# Side-chain replacements in a nanobody against an aromatic ring hydroxylase

A leucine on a helix, beside an accessible β-strand, marks the site studied here on an aromatic ring hydroxylase from Pseudomonadota. The binder is a nanobody (VHH). All structures and effects described here come from a structural model and, though likely, remain unverified by experiment.

Target sequence: MMTDLADLAREALKQVYDPEAGVNIVDMGLIYDIAEENGGVRVVMTLTSEGCPAASQILVAVEEAIANLPGSPTPDVRITFDPPWTPEMITADGRALLRW

Starting nanobody: EVQLQASGGGLVQAGGSLRLSCAASGSIFKILLMAWYRQSPGKERELVAKSMGGETYYADSVKGRFTISNDAAKNTVDLQMNSLKPEDTAVYYCNAFLLERGGGYWILKSVWGQGTQVTVSS

Modelled complex:
Amino acid sequence: MMTDLADLAREALKQVYDPEAGVNIVDMGLIYDIAEENGGVRVVMTLTSEGCPAASQILVAVEEAIANLPGSPTPDVRITFDPPWTPEMITADGRALLRW
Amino acid sequence: EVQLQASGGGLVQAGGSLRLSCAASGSIFKILLMAWYRQSPGKERELVAKSMGGETYYADSVKGRFTISNDAAKNTVDLQMNSLKPEDTAVYYCNAFLLERGGGYWILKSVWGQGTQVTVSS
Repeated sequence: MMTDLADLAREALKQVYDPEAGVNIVDMGLIYDIAEENGGVRVVMTLTSEGCPAASQILVAVEEAIANLPGSPTPDVRITFDPPWTPEMITADGRALLRW
Repeated sequence: EVQLQASGGGLVQAGGSLRLSCAASGSIFKILLMAWYRQSPGKERELVAKSMGGETYYADSVKGRFTISNDAAKNTVDLQMNSLKPEDTAVYYCNAFLLERGGGYWILKSVWGQGTQVTVSS
């Protein structure tokens, strides 16, 4: 099985931003898992809250980012809040960007 | 399983009006975006109007003549089409990006309705 497609997906998702924070969703710690499955890519992710006002914008962009990968894999995007997101999930790079 | 049902098409004279409706049914947790597309014979399907989070978008060819509106209580999105022209003749399709619940997740789906024919005679 090719971990390369999952790595490419993670890199593509770095171009998807949380508009409230101005930081990409990977560095915000919103991506819990990425796996190649059944000719597609499954993304398990979260949002900063269940009421995130940017959810539509983020989720549509995630689906597009996966669909545009080489081979046009079928996106399977799933959102969970178990565990809930916490600020500790922001990466070091993400913290640097937030503190300008 | 989620289904979209489009309705309201028909034959109308140029300058007339029609109102299309798209109703979503099934196990829907939340609708993120609803849109209307159209396709004329020999042409690719084109976006006509969309609504996401209170924001609306219209193709230049319909701006000022068409109005998209939604009713969250009924899970419907309507397209009011005024000042119709023969060039508006097409099959109109509704589309939704939505969330379903399943297995402890919110699952993102893109769903299409069946088309409804709009014919504008001169």

Numbering is sequential along each chain and follows no antibody scheme. The target leucine, L59, is surrounded by binder L32, L99 and L108, while the binder's CDR3 forms backbone hydrogen bonds with the target strand at V77 and I79.

## 1. I107→M

Replacing CDR3 residue I107 with methionine is predicted to be severely damaging. The isoleucine only grazes target V77, yet the methionine design cannot be placed reliably on the target. So slight a contact does not explain the loss.

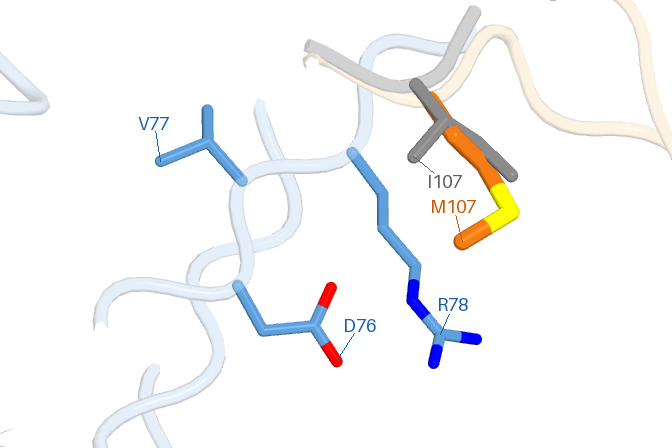
I107→M near target D76, V77 and R78, with the old side chain in gray, the new one in orange and target residues in blue. Each close-up shows one of several predicted models, with close polar atoms joined by dashes; the text follows the consensus of the predictions, so the two can differ.

## 2. L32→F

With L32→F in CDR1, the modelled interaction gets much weaker. The leucine rests against target S56 and L59 and makes a backbone hydrogen bond to S56. Phenylalanine leaves the binding mode uncertain, perhaps because its rigid ring fits poorly so close to the helix.

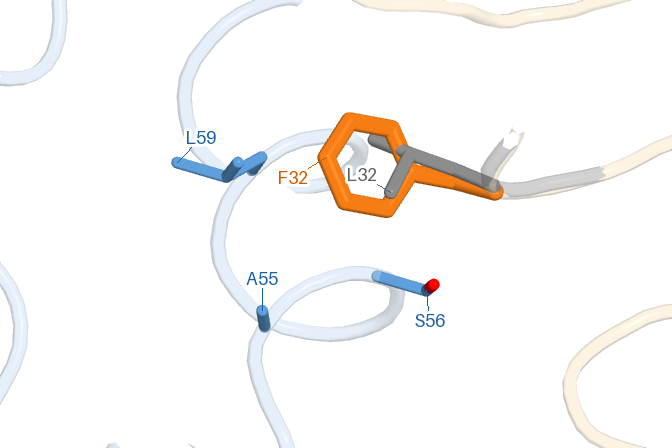
L32→F laid onto the earlier design's pose, with target A55, S56 and L59.

## 3. L99→P

The CDR3 replacement L99→P is predicted to destabilize the complex greatly. Binder L99 makes a hydrophobic contact with target L59, and no dependable arrangement emerges with proline. Its shorter reach and restricted backbone could both contribute.

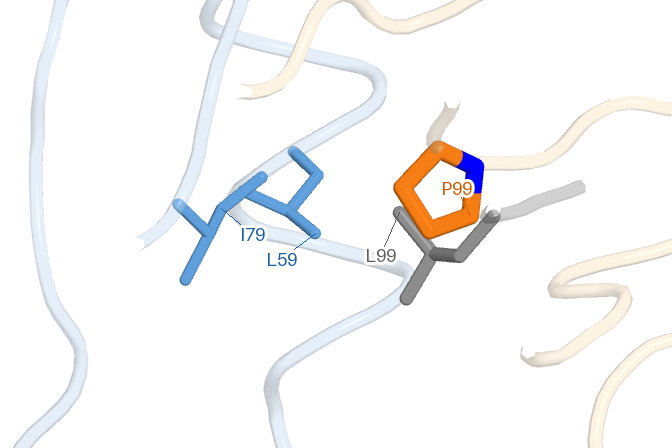
L99→P laid onto the earlier pose, with target L59 and I79.

## 4. Y105→H

A design carrying Y105→H in CDR3 is predicted to bind far worse. The tyrosine lies against R78 and T80 on the target strand, whereas the histidine design has no well-defined placement. A smaller, more polar ring may cover this surface poorly.

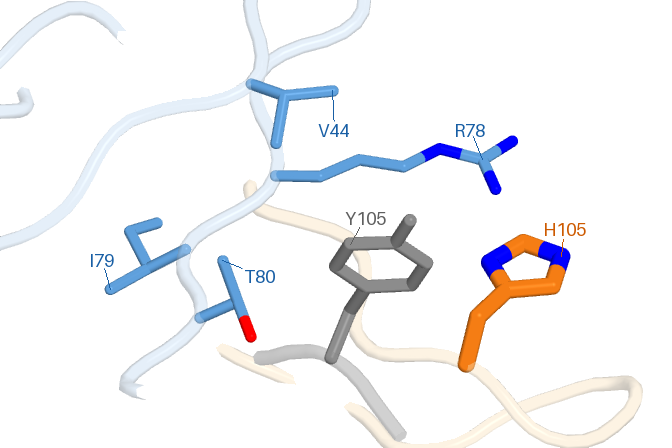
Y105→H laid onto the earlier pose, with target V44, R78, I79 and T80.

## 5. W106→I

W106→I, also in CDR3, sharply weakens the modelled interaction. The tryptophan contacts target E50, I79 and F81, and its backbone hydrogen-bonds to that of I79. With isoleucine the complex is uncertain, which suggests that the broad indole helps hold the loop against the strand.

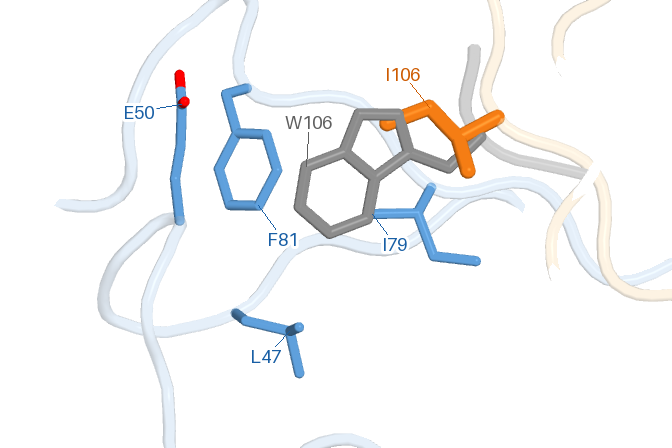
W106→I with target L47, E50, I79 and F81.

## 6. L99→F

Phenylalanine in place of binder L99 is predicted to be highly damaging. The leucine meets target L59, but the new design cannot be positioned with confidence. Both side chains are hydrophobic, so shape probably matters here.

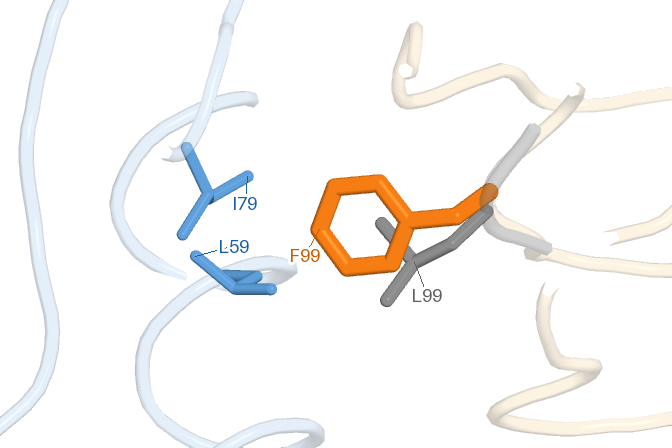
L99→F laid onto the earlier pose, with target L59 and I79.

## 7. M52→I

The CDR2 replacement M52→I is predicted to be advantageous. Methionine contacts target S56 alone, while isoleucine keeps that contact and adds Q57 and V60. The branched, less flexible side chain appears to sit more fully against the helix. This becomes the best design so far, and I52 is carried forward.

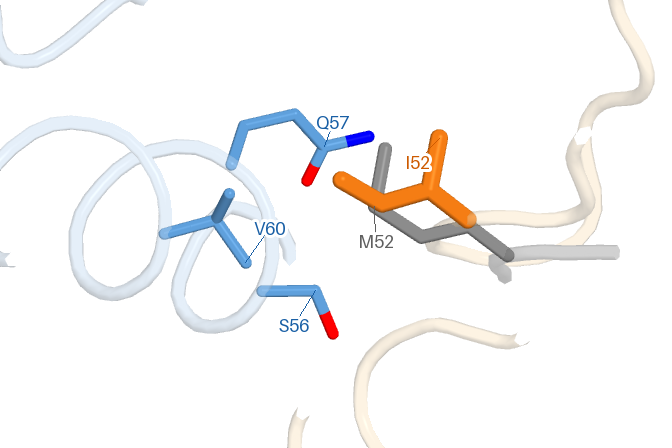
M52→I with target S56, Q57 and V60.

## 8. L108→Y

Adding L108→Y in CDR3 gives a design predicted to bind much worse than the best design so far. Tyrosine retains the leucine's contacts with target L59, E63 and V77, including the backbone hydrogen bond with V77. Binder F97, however, loses contact with target E63, so the larger ring may disturb neighbouring packing.

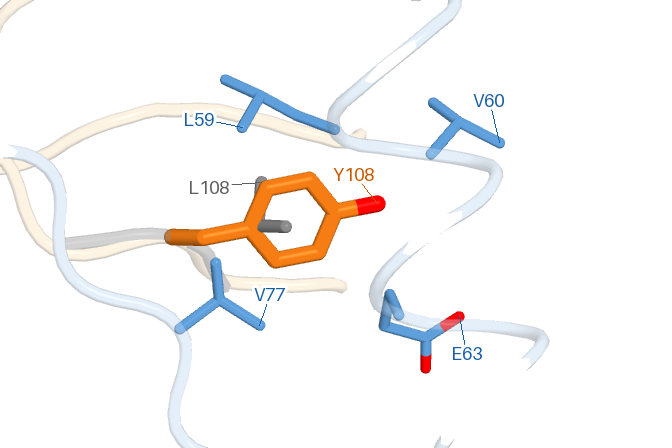
L108→Y with target L59, V60, E63 and V77.

## 9. L99→R

The modelled interaction becomes far weaker with L99→R in the binder. The leucine's contact with target L59 gives way to an unresolved binding mode. A long, charged side chain is probably a poor partner for this nonpolar patch.

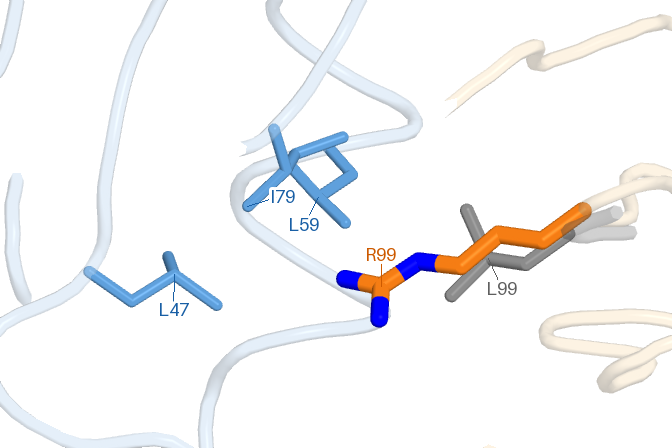
L99→R laid onto the earlier pose, with target L47, L59 and I79.

## 10. Y105→L

Changing binder Y105 to leucine is predicted to destabilize the complex severely. The tyrosine covers target R78 and T80, but no trustworthy placement is found with leucine. An aliphatic group may be unable to stand in for the flat, hydroxyl-bearing ring.

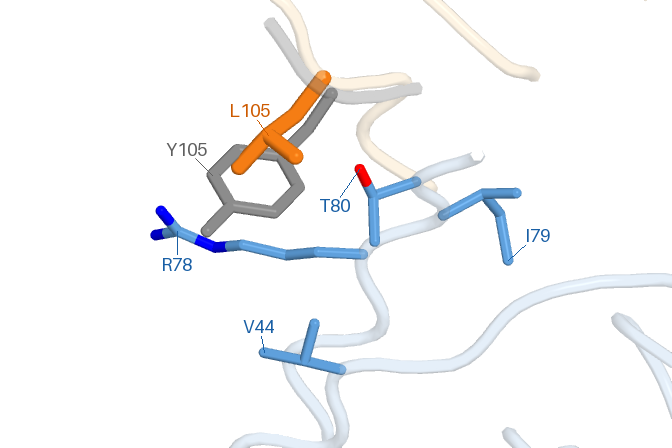
Y105→L with target V44, R78, I79 and T80.

## 11. L32→F

L32→F, now in the binder carrying I52, is again predicted to be very damaging. Leucine sits against target S56 and L59, and phenylalanine once more leaves the complex poorly defined. The gain in CDR2 apparently does not compensate for a ring here.

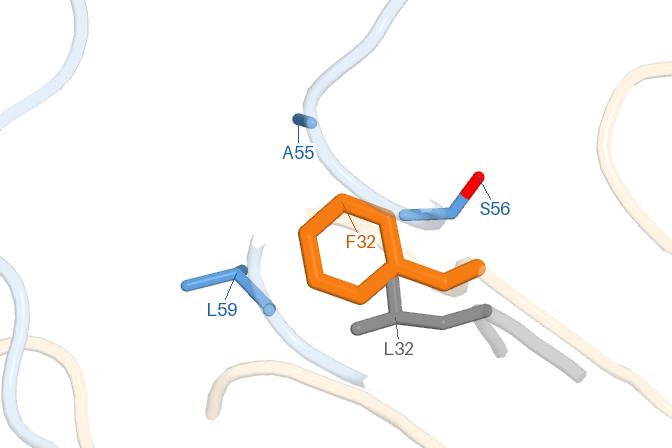
L32→F with target A55, S56 and L59.

## 12. Y105→H

Combined with I52, Y105→H still yields a nanobody predicted to bind far worse. No reliable arrangement replaces the tyrosine's packing against target R78 and T80. The same result in both backgrounds suggests a local preference for tyrosine.

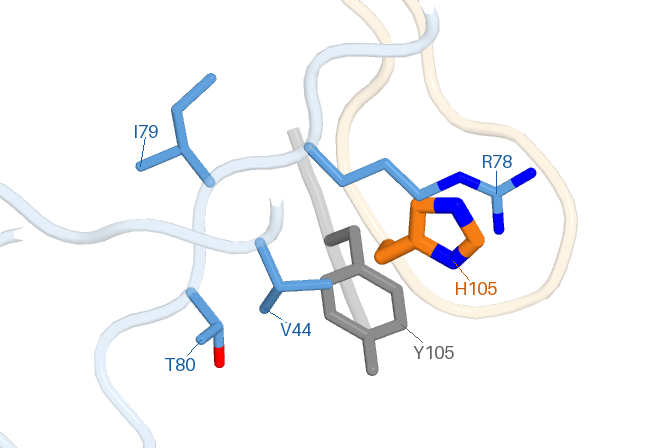
Y105→H laid onto the earlier pose, with target V44, R78, I79 and T80.

## 13. L32→T

With L32→T in the binder, the modelled interaction gets weaker. Threonine touches target S56 and makes a backbone hydrogen bond to it, but lacks the leucine's contact with L59. Elsewhere, binder Y105 gains target V44, while binder W106 loses its packing against target E50, I79 and F81. The shorter side chain may let the whole interface shift.

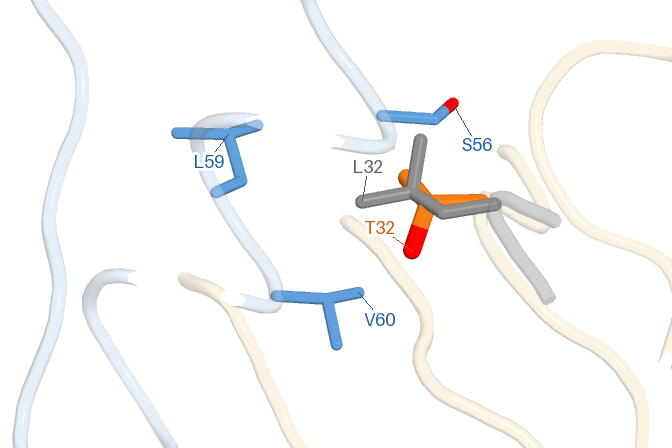
L32→T with target S56, L59 and V60.

## 14. S110→N

S110→N in CDR3 is predicted to stabilize the complex greatly. Serine and asparagine both only brush target E63, so the contacts at this position do not explain the gain. The design with I52 and N110 becomes the best design so far, and both replacements are carried forward.

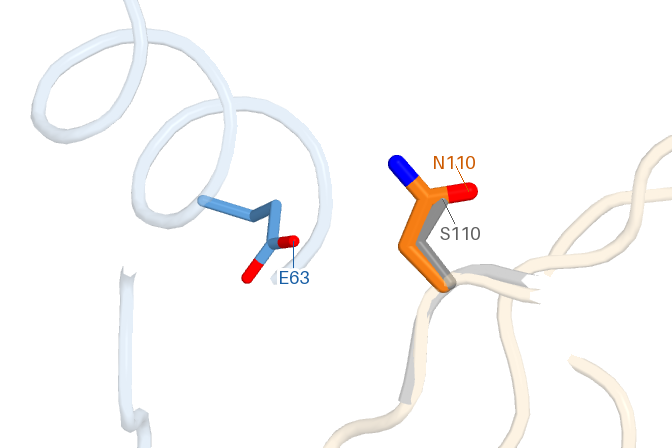
S110→N with target E63.

## 15. N110→L

The nanobody is predicted to bind much worse after N110→L. Contact with target E63 stays marginal, but binder L32 loses its backbone hydrogen bond to target S56. A polar side chain may suit the surroundings of the glutamate better than leucine does, although the link to the lost bond is unclear.

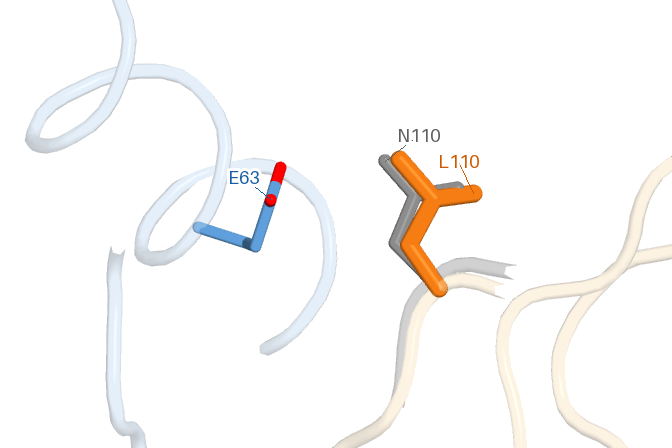
N110→L with target E63.

## 16. L108→F

The binder replacement L108→F is predicted to be strongly damaging. Leucine contacts target L59, E63 and V77 and pairs with the V77 backbone. With phenylalanine the nanobody binds differently in the model, and the ring meets target E20, A21, M28 and L98. Together with the tyrosine result, this suggests that an aromatic ring fits poorly between helix and strand.

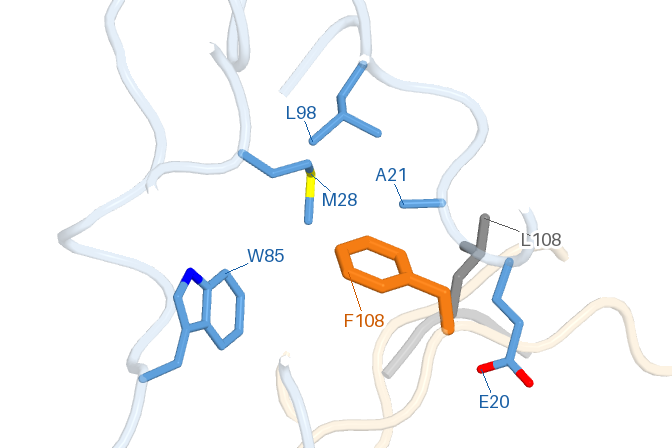
L108→F with the old binder laid onto the new pose, showing target E20, A21, M28, W85 and L98.

## The resulting design and the target's preferences

The best design overall carries M52→I and S110→N. It is predicted to bind far better than the starting nanobody, and its interface is modelled with confidence.

Final nanobody: EVQLQASGGGLVQAGGSLRLSCAASGSIFKILLMAWYRQSPGKERELVAKSIGGETYYADSVKGRFTISNDAAKNTVDLQMNSLKPEDTAVYYCNAFLLERGGGYWILKNVWGQGTQVTVSS

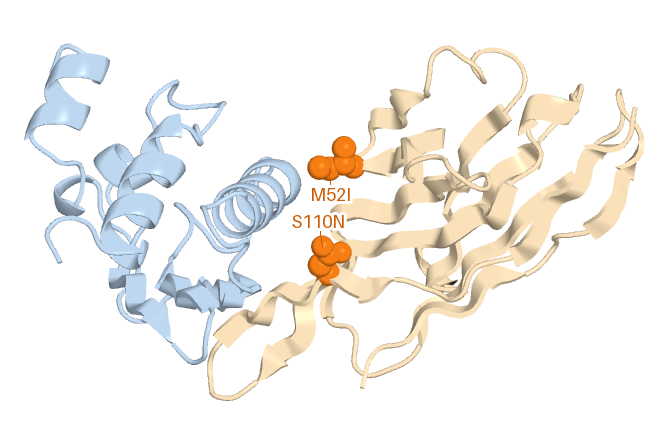
The whole final complex, with the target in pale blue, the binder in pale orange and the side chains that differ from the start as orange spheres.

Along the target helix, the predictions favor leucines at binder positions 32, 99 and 108 around target L59. Binder I52, L33 and F97 cover target V60, although L33 and F97 are not tested by replacement. Along the strand, they favor the large aromatics Y105 and W106 in the binder, with backbone hydrogen bonds from W106 and L108 to target I79 and V77. At the margin, binder I107 is preferred to methionine, and N110 to serine or leucine, despite their slight contacts.

The predictions argue against aromatic rings at any of these leucines, threonine at 32, proline or arginine at 99, and smaller side chains at 105 or 106. Overall, they favor a binder that brings branched aliphatic side chains to target L59, broad rings to the strand and an asparagine near target E63.